# Nanobody variants against a blue copper domain protein

The target was a blue (type 1) copper domain-containing protein from Actinomycetota, possibly a single domain of it.

Target sequence: MRARLIFSGILAAAMGLSACGGSTGGSGGYVQPTGPSLASIEIDSGNLFFEPTKVEAPVGIVKIWLKNTESGSHNLVISGVPGFILEVNGDGDAQAKKVELKAGSFDFYCTLSGHRAAGMQGKLVVK

Starting nanobody (VHH): EVQLVESGGGVVQPGGSLRLSCAASGFTISRYLMYWYRQAAGIERELIAAIAPRGVTVYVDSVKGRFTISRDNSENTMYLQMNSLRAEDTGLYYCATRVSEDGGHYTWYWGQGTLVTVSS

Predicted complex (target, then binder):
């Protein structure tokens, strides 16, 4: 009995699209500040939520982690910080970037269709 | 007391339809984000659909075009119409909601679930 193994390449779509070892200075991308961070902030995502929804940060360079806690894809952008985006795909995926913050109150939210409207947003208070 | 009670589960053939109900008490469903989750044997529960207070609906890709979430505010009841059912839709279906607490954390409320079995 001859077994024919037709080997189609395994579709790697289940591998997360997270940018492990994030690109700095890449073309068309967000450029992270080069100095040390003053603080590290962790925000969890799940289906149609962030936790916490109110986050405090100091003025200056901070590192923001997005950590996904359920299956599904999400992102996090910050109003008033052009080009800053964190992207996660699948349970346990995480991404972090540094950002330089000025004093103020900024929304953060997911840009996926319907997510912000369903309440996937929070406030970043910088002082 | 917040209570969520699912009903309408059963055994259907592939291609069939079911309508699930989630009767809510102790709160007004039109004021909260309401969810349907599914849990297949041996895996974590997964989001299926949600409906927001302003009526925005969200579906996962695997059910888009087949499932419809809705609510009847006069009956304080949420529904999931499931059409073109597939074997992979088999599982325990939960309705859920979340309530914000101080500090930006959530308390989750879950029903006990209703079983859907899709088999020939």
């Amino acid at each position: 009995m001859r077994a024919r193994l037709i080997f189609s390449g395994i579709l790697a779509a289940a591998m997360g699209l997270s940018a492990c070892g994030g690109s700095t200075g890449g073309s068309g991308g967000y450029v992270q500040p080069t100095g040390p961070s003053l603080a590290s902030i962790e925000i969890d995502s799940g289906n149609l939520f962030f936790e916490p929804t109110k986050v405090e940060a100091p003025v200056g360079i901070v590192k923001i982690w997005l950590k996904n806690t359920e299956s599904g894809s999400h992102n996090l952008v910050i109003s008033g910080v052009p080009g800053f985006i964190l992207e996660v795909n699948g349970d346990g995926d995480a991404q972090a970037k540094k950002v330089e913050l000025k004093a103020g109150s900024f929304d953060f939210y997911c840009t996926l269709s319907g997510h912000r409207a369903a309440g996937m947003q929070g406030k970043l208070v910088v002082k | 007391e917040v209570q969520l009670v699912e009903s309408g589960g059963g055994v259907v053939q592939p291609g069939g339809s079911l309508r699930l109900s989630c009767a809510a008490s102790g709160f007004t469903i039109s004021r909260y984000l309401m969810y349907w989750y599914r849990q297949a044997a041996g895996i974590e529960r997964e989001l299926i659909a949600a409906i927001a207070p302003r009526g925005v609906t969200v579906y996962v890709d695997s059910v888009k075009g087949r499932f419809t979430i809705s609510r009847d505010n006069s009956e304080n009841t949420m529904y999931l119409q499931m059409n073109s059912l597939r074997a992979e839709d088999t599982g325990l279906y939960y309705c859920a909601t979340r309530v914000s607490e101080d500090g930006g954390h959530y308390t989750w409320y879950w029903g006990q679930g209703t079983l859907v079995t899709v088999s020939s």

All structures and outcomes described here were computed, and none was measured in an experiment. Residues are numbered sequentially along each chain, not by an antibody scheme.

The starting nanobody covered target residues Asn47, Leu48 and Phe49. Its Tyr35 and Arg98 hydrogen-bonded to the backbones of Asn47 and Leu48, respectively, while its Leu47 lay against Asn47 and its Leu33 against Leu48. CDR2 reached target Gly114 and the helical Ala117 and Ala118, and CDR3 met target Phe49, Glu51 and Thr53. Framework Glu44 sat near the like charge of target Asp91.

Each mutant carried one nanobody change and was compared with the current lead, the best design up to that point.

## Val56Tyr

Val56 in CDR2, which rested on target Ala117, was replaced by tyrosine. Predicted affinity fell. The mutant could not be placed on the target with confidence, so its contacts were unknown, but the large ring may have fitted poorly so close to the helix.

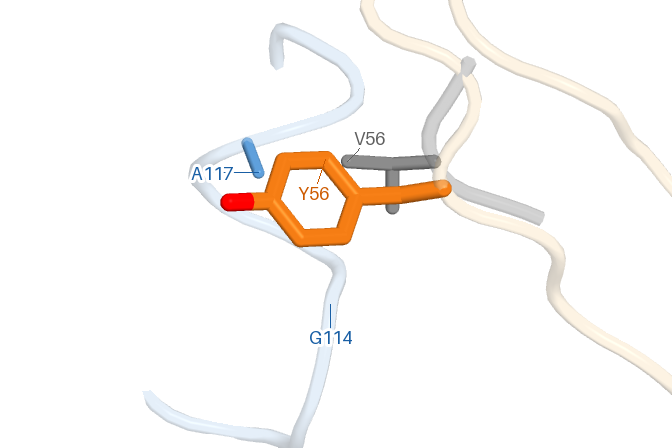
Val56Tyr near target Gly114 and Ala117, with the old side chain in gray, the new one in orange and target residues in blue. In every panel, a dashed line is a polar contact in that particular model; the text follows the consensus of the predictions, so the two can differ.

## Tyr106Leu

In CDR3, Tyr106 lay against target Phe49 and Thr53. The mutant with leucine there was inferior by the score, and no reliable binding arrangement emerged. Leucine is hydrophobic but lacks tyrosine's reach and flat face, which may have been needed to span both residues.

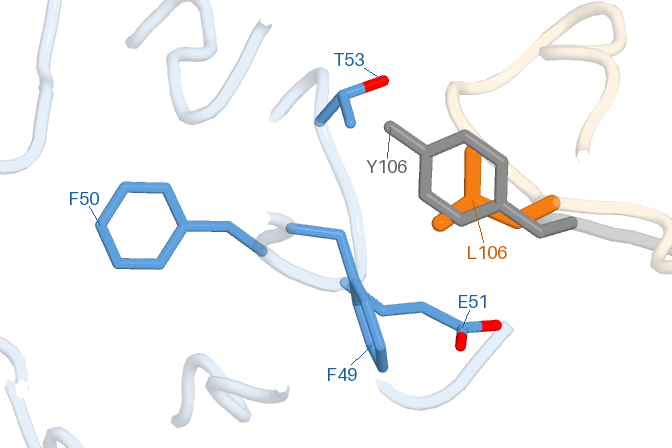
Tyr106Leu beside target Phe49, Phe50, Glu51 and Thr53.

## Val58Ala

Val58 in CDR2 touched target Leu48 and Gly114, bridging two loops. Trimming it to alanine made predicted affinity fall sharply and left the pose uncertain. The loss of two carbons probably opened a gap in the packing between those loops.

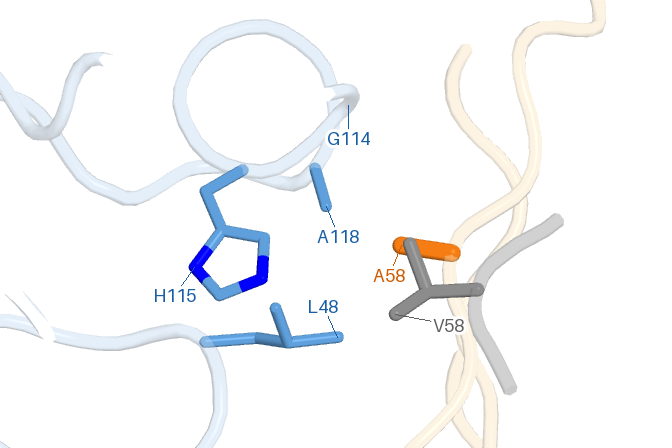
Val58Ala with target Leu48, Gly114, His115 and Ala118.

## Trp108Arg

Trp108 in CDR3, which leaned on target Phe49, became arginine. Predicted affinity rose, and this mutant became the current lead.

Arg108 formed a salt bridge with target Glu70, suggesting that this position was better used for pairing charges than for aromatic packing. Its CDR3 neighbours also adjusted. Arg98 gave up its hydrogen bond to the target Leu48 backbone and settled against Phe49, His105 lost a hydrogen bond to target Glu51, and Tyr106 left Phe49. The gains apparently outweighed the losses.

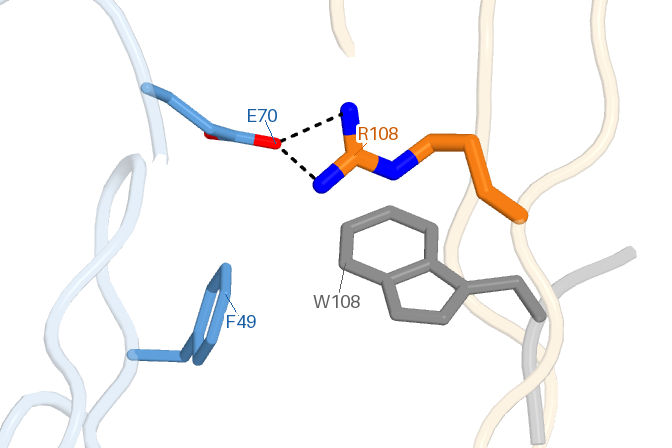
Trp108Arg alongside target Phe49 and Glu70.

## Arg98Phe

In the current lead, CDR3 residue Arg98 both contacted target Phe49 and formed a salt bridge with target Glu51. With phenylalanine in its place, the mutant was far inferior by the score and had no dependable pose. An aromatic ring could in principle pack against Phe49, but it cannot pair with a carboxylate, which likely accounted for part of the loss.

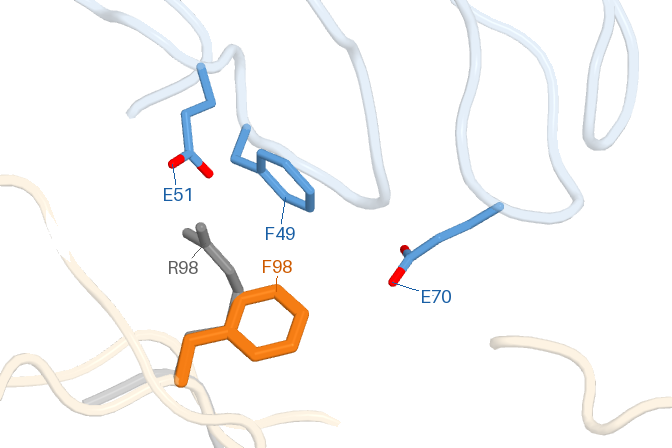
Arg98Phe, with the mutant laid onto the earlier design's pose, near target Phe49, Glu51 and Glu70.

## Leu33Asn

Leu33 in CDR1 made a hydrophobic contact with target Leu48 and was changed to asparagine. Predicted affinity fell, and the modelled complex was too uncertain to interpret. The two side chains are roughly similar in size, so polarity was the likelier problem: an amide gives up water at an interface and finds no hydrogen-bond partner in a leucine side chain.

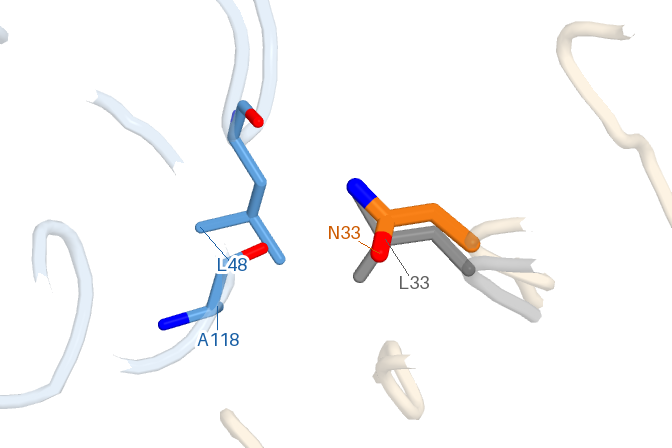
Leu33Asn with target Leu48 and Ala118.

## Ala52Leu

Leucine replaced Ala52, a CDR2 residue that sat against target Ala118. A large fall in predicted affinity followed, with no trustworthy placement of the nanobody. Contact between two alanines brings their backbones close together, so there was probably too little room for leucine.

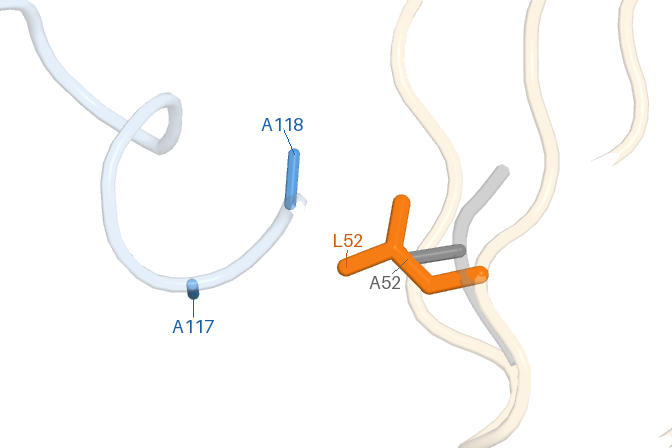
Ala52Leu next to target Ala117 and Ala118.

## Val56Ser

Val56, which in the current lead touched both Ala117 and Ala118 of the target, was changed to serine. By the score, this mutant was far inferior. Its contacts could not be assigned reliably, but a short, polar side chain would be expected to cover the two alanine methyl groups poorly.

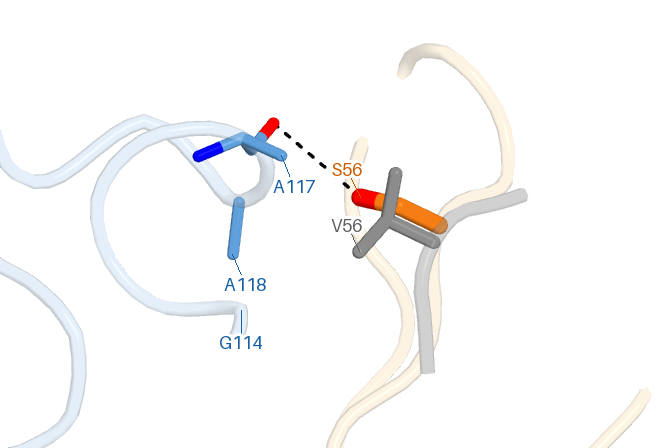
Val56Ser with target Gly114, Ala117 and Ala118.

## Arg54Asn

Arg54 in CDR2 had no consistent contact with the target. The asparagine mutant was superior by the score and became the current lead, now carrying Arg54Asn/Trp108Arg.

Asn54 hydrogen-bonded to the backbone of target Ala117. Even a nonpolar residue offers polar backbone atoms, and a short amide was plausibly better placed to engage them than a long, flexible arginine.

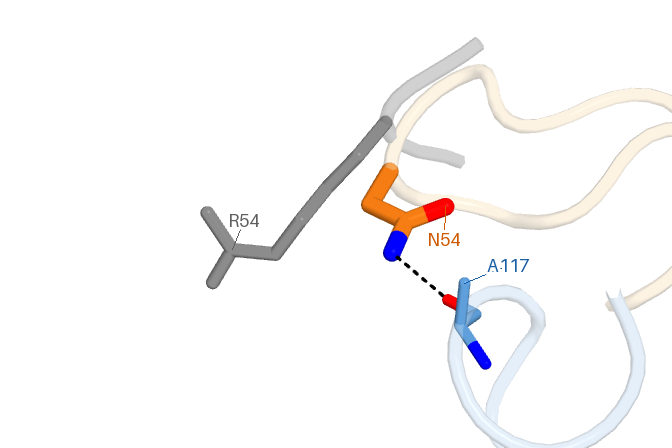
Arg54Asn beside target Ala117.

## Ala52Val

Ala52, still resting on target Ala118, was changed to valine. Predicted affinity fell steeply, and the binding geometry was unresolved. Valine adds only two carbons, but it branches right next to the backbone. Together with the leucine result, this suggested that the position had almost no spare room.

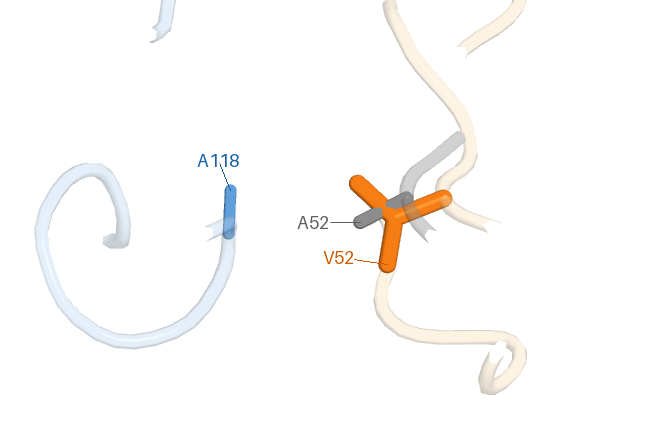
Ala52Val next to target Ala118.

## Arg98Tyr

Tyrosine took the place of Arg98, the partner of target Phe49 and Glu51. The mutant scored as inferior to the current lead.

Tyr98 kept the packing against Phe49 and hydrogen-bonded to target Glu70, while nanobody Tyr106 regained contact with Phe49. The salt bridge to Glu51 was gone, however, and the new contacts apparently did not make up for it. Both aromatic replacements thus pointed to the value of a positive charge here.

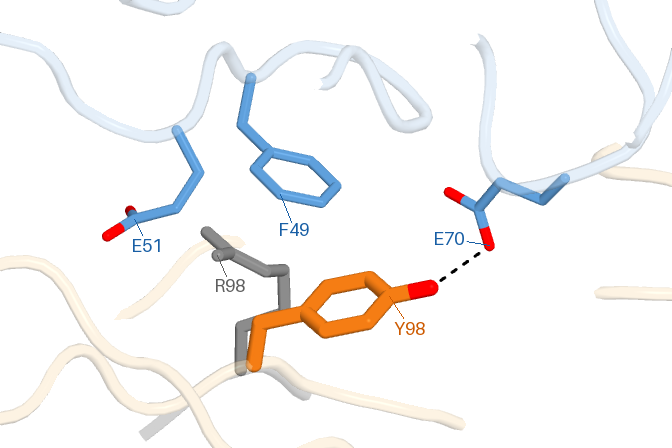
Arg98Tyr with target Phe49, Glu51 and Glu70.

## Val58Leu

Val58, lying against target Leu48 and Gly114, was lengthened to leucine. Predicted affinity fell. Leu58 still touched Leu48 but met target His115 in place of Gly114. Since alanine had also lost ground, valine's size and shape seemed to match this spot, with the shorter replacement costing more than the longer one.

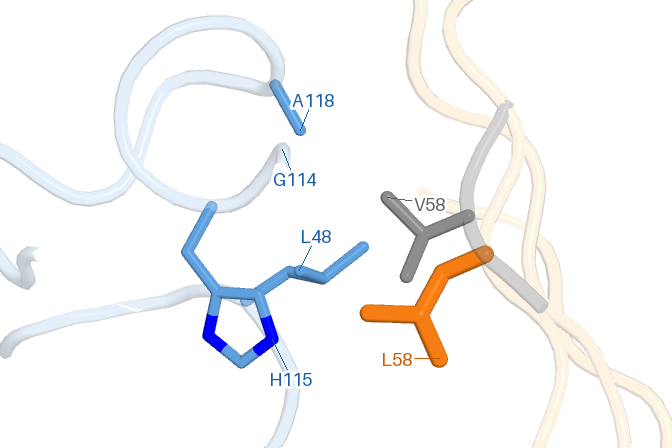
Val58Leu among target Leu48, Gly114, His115 and Ala118.

## Asn54Val

Asn54, hydrogen-bonded to the backbone of target Ala117, was exchanged for valine. The result was inferior by the score. Val54 only grazed Ala117, and because its side chain cannot form hydrogen bonds, the change probably traded a specific polar contact for very little packing.

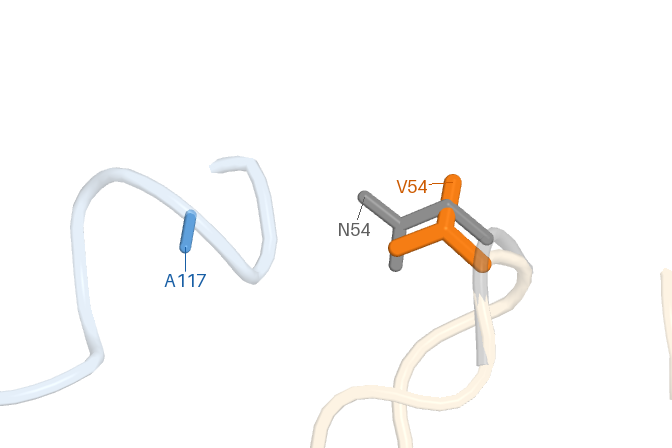
Asn54Val beside target Ala117.

## Ala52Met

Ala52, facing target Ala118, was changed to methionine. This mutant was far inferior by the score and yielded no convincing complex. Methionine is unbranched and flexible, yet it fared as badly as leucine and valine, which implicated bulk more than any particular shape.

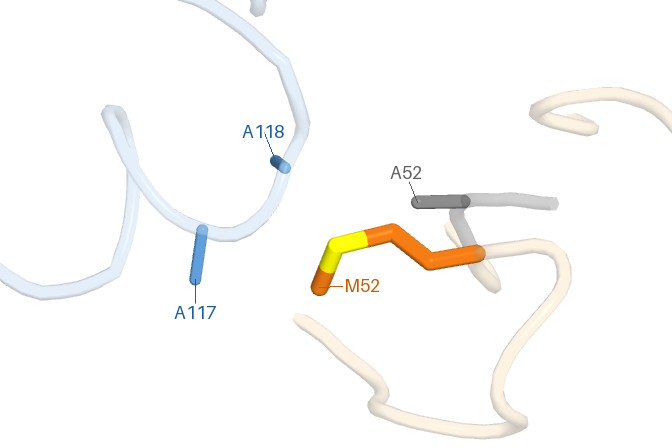
Ala52Met near target Ala117 and Ala118.

## Val56Gly

Changing Val56 to glycine removed the side chain that covered target Ala117 and Ala118. Predicted affinity fell a long way, and the nanobody's position became uncertain. As with serine, lost hydrophobic contact was the likely cause, and glycine may also have loosened CDR2.

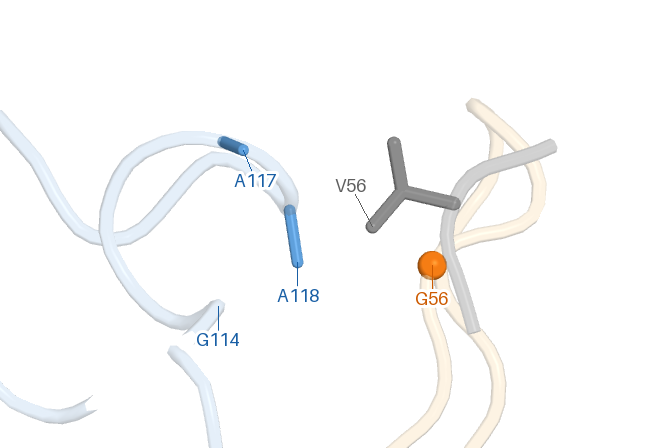
Val56Gly with target Gly114, Ala117 and Ala118.

## Gly104Val

Gly104 in CDR3 had shared a backbone hydrogen bond with target Thr53 in the starting design, but had no persistent target contact in the current lead. When it was changed to valine, predicted affinity rose, making Arg54Asn/Gly104Val/Trp108Arg the current lead.

Val104 had no persistent partner either, so the contacts did not explain the gain. Valine may have restricted the loop's flexibility, though that remained conjecture.

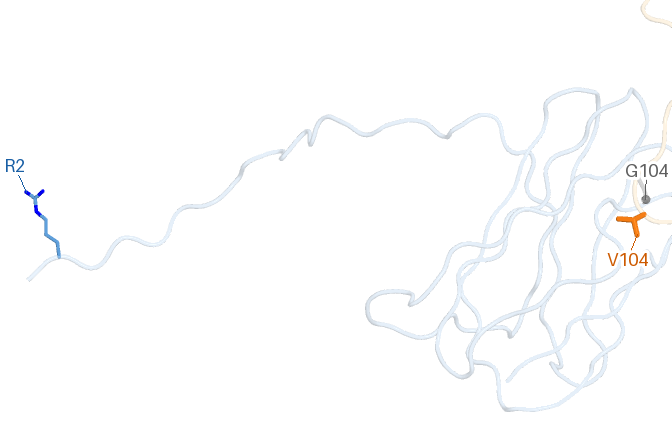
Gly104Val shown with target Arg2.

## Asn54Ile

Isoleucine replaced Asn54, which had kept its hydrogen bond to the target Ala117 backbone. By the score the mutant was inferior, and the change was not kept.

Like valine, Ile54 made only glancing contact with Ala117. Nanobody Glu44 no longer lay close to target Asp91, but any relief from charge repulsion apparently did not offset the missing hydrogen bond.

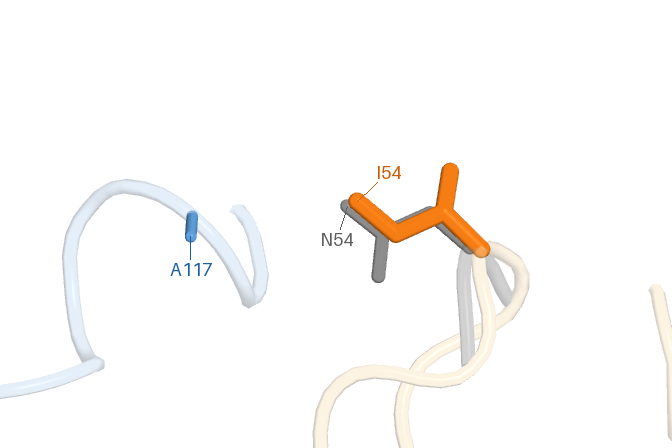
Asn54Ile near target Ala117, with the old binder laid onto the new pose.

## The resulting design: Arg54Asn/Gly104Val/Trp108Arg

The best design overall combined these three changes and was far superior to the start by the score. Its interface was predicted with moderate confidence.

Final sequence: EVQLVESGGGVVQPGGSLRLSCAASGFTISRYLMYWYRQAAGIERELIAAIAPNGVTVYVDSVKGRFTISRDNSENTMYLQMNSLRAEDTGLYYCATRVSEDGVHYTRYWGQGTLVTVSS

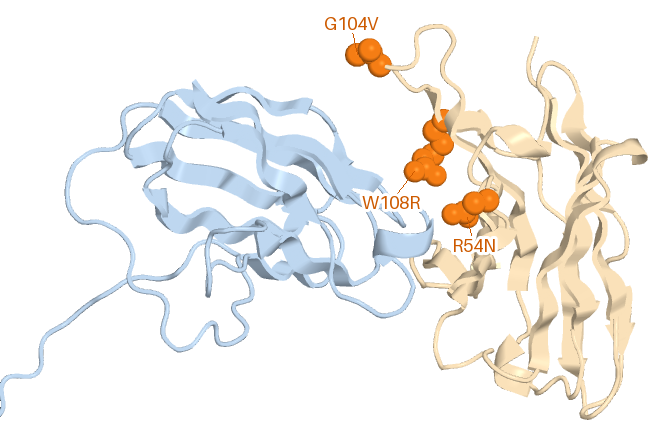
The whole final complex, with the target in pale blue, the nanobody in pale orange and the side chains of Arg54Asn/Gly104Val/Trp108Arg as orange spheres.

## What this target wants from a binder

The predictions favored closely fitted nonpolar side chains over target Leu48, Gly114, Ala117 and Ala118. On the nanobody, that meant leucine at 33, alanine at 52, and valines at 56 and 58.

They also favored specific polar partners: Asn54 for the target Ala117 backbone, Arg98 for target Glu51 and Phe49, and Arg108 for target Glu70. Elsewhere in CDR3, valine was preferred to glycine at 104 for unclear reasons, and tyrosine to leucine at 106, a comparison made only in the starting design.

Several unvaried nanobody residues completed the modelled interface. Tyr35 and Leu47 met target Asn47, Tyr37 hydrogen-bonded to target Asn47 and Glu70, and the Arg45 backbone bonded to target Ser71.

The changes to avoid, according to the predictions, were added bulk at 52, shrinking or enlarging the valines at 56 and 58, a polar amide at 33, hydrophobic replacements for Asn54, and aromatic replacements that removed the charge of Arg98.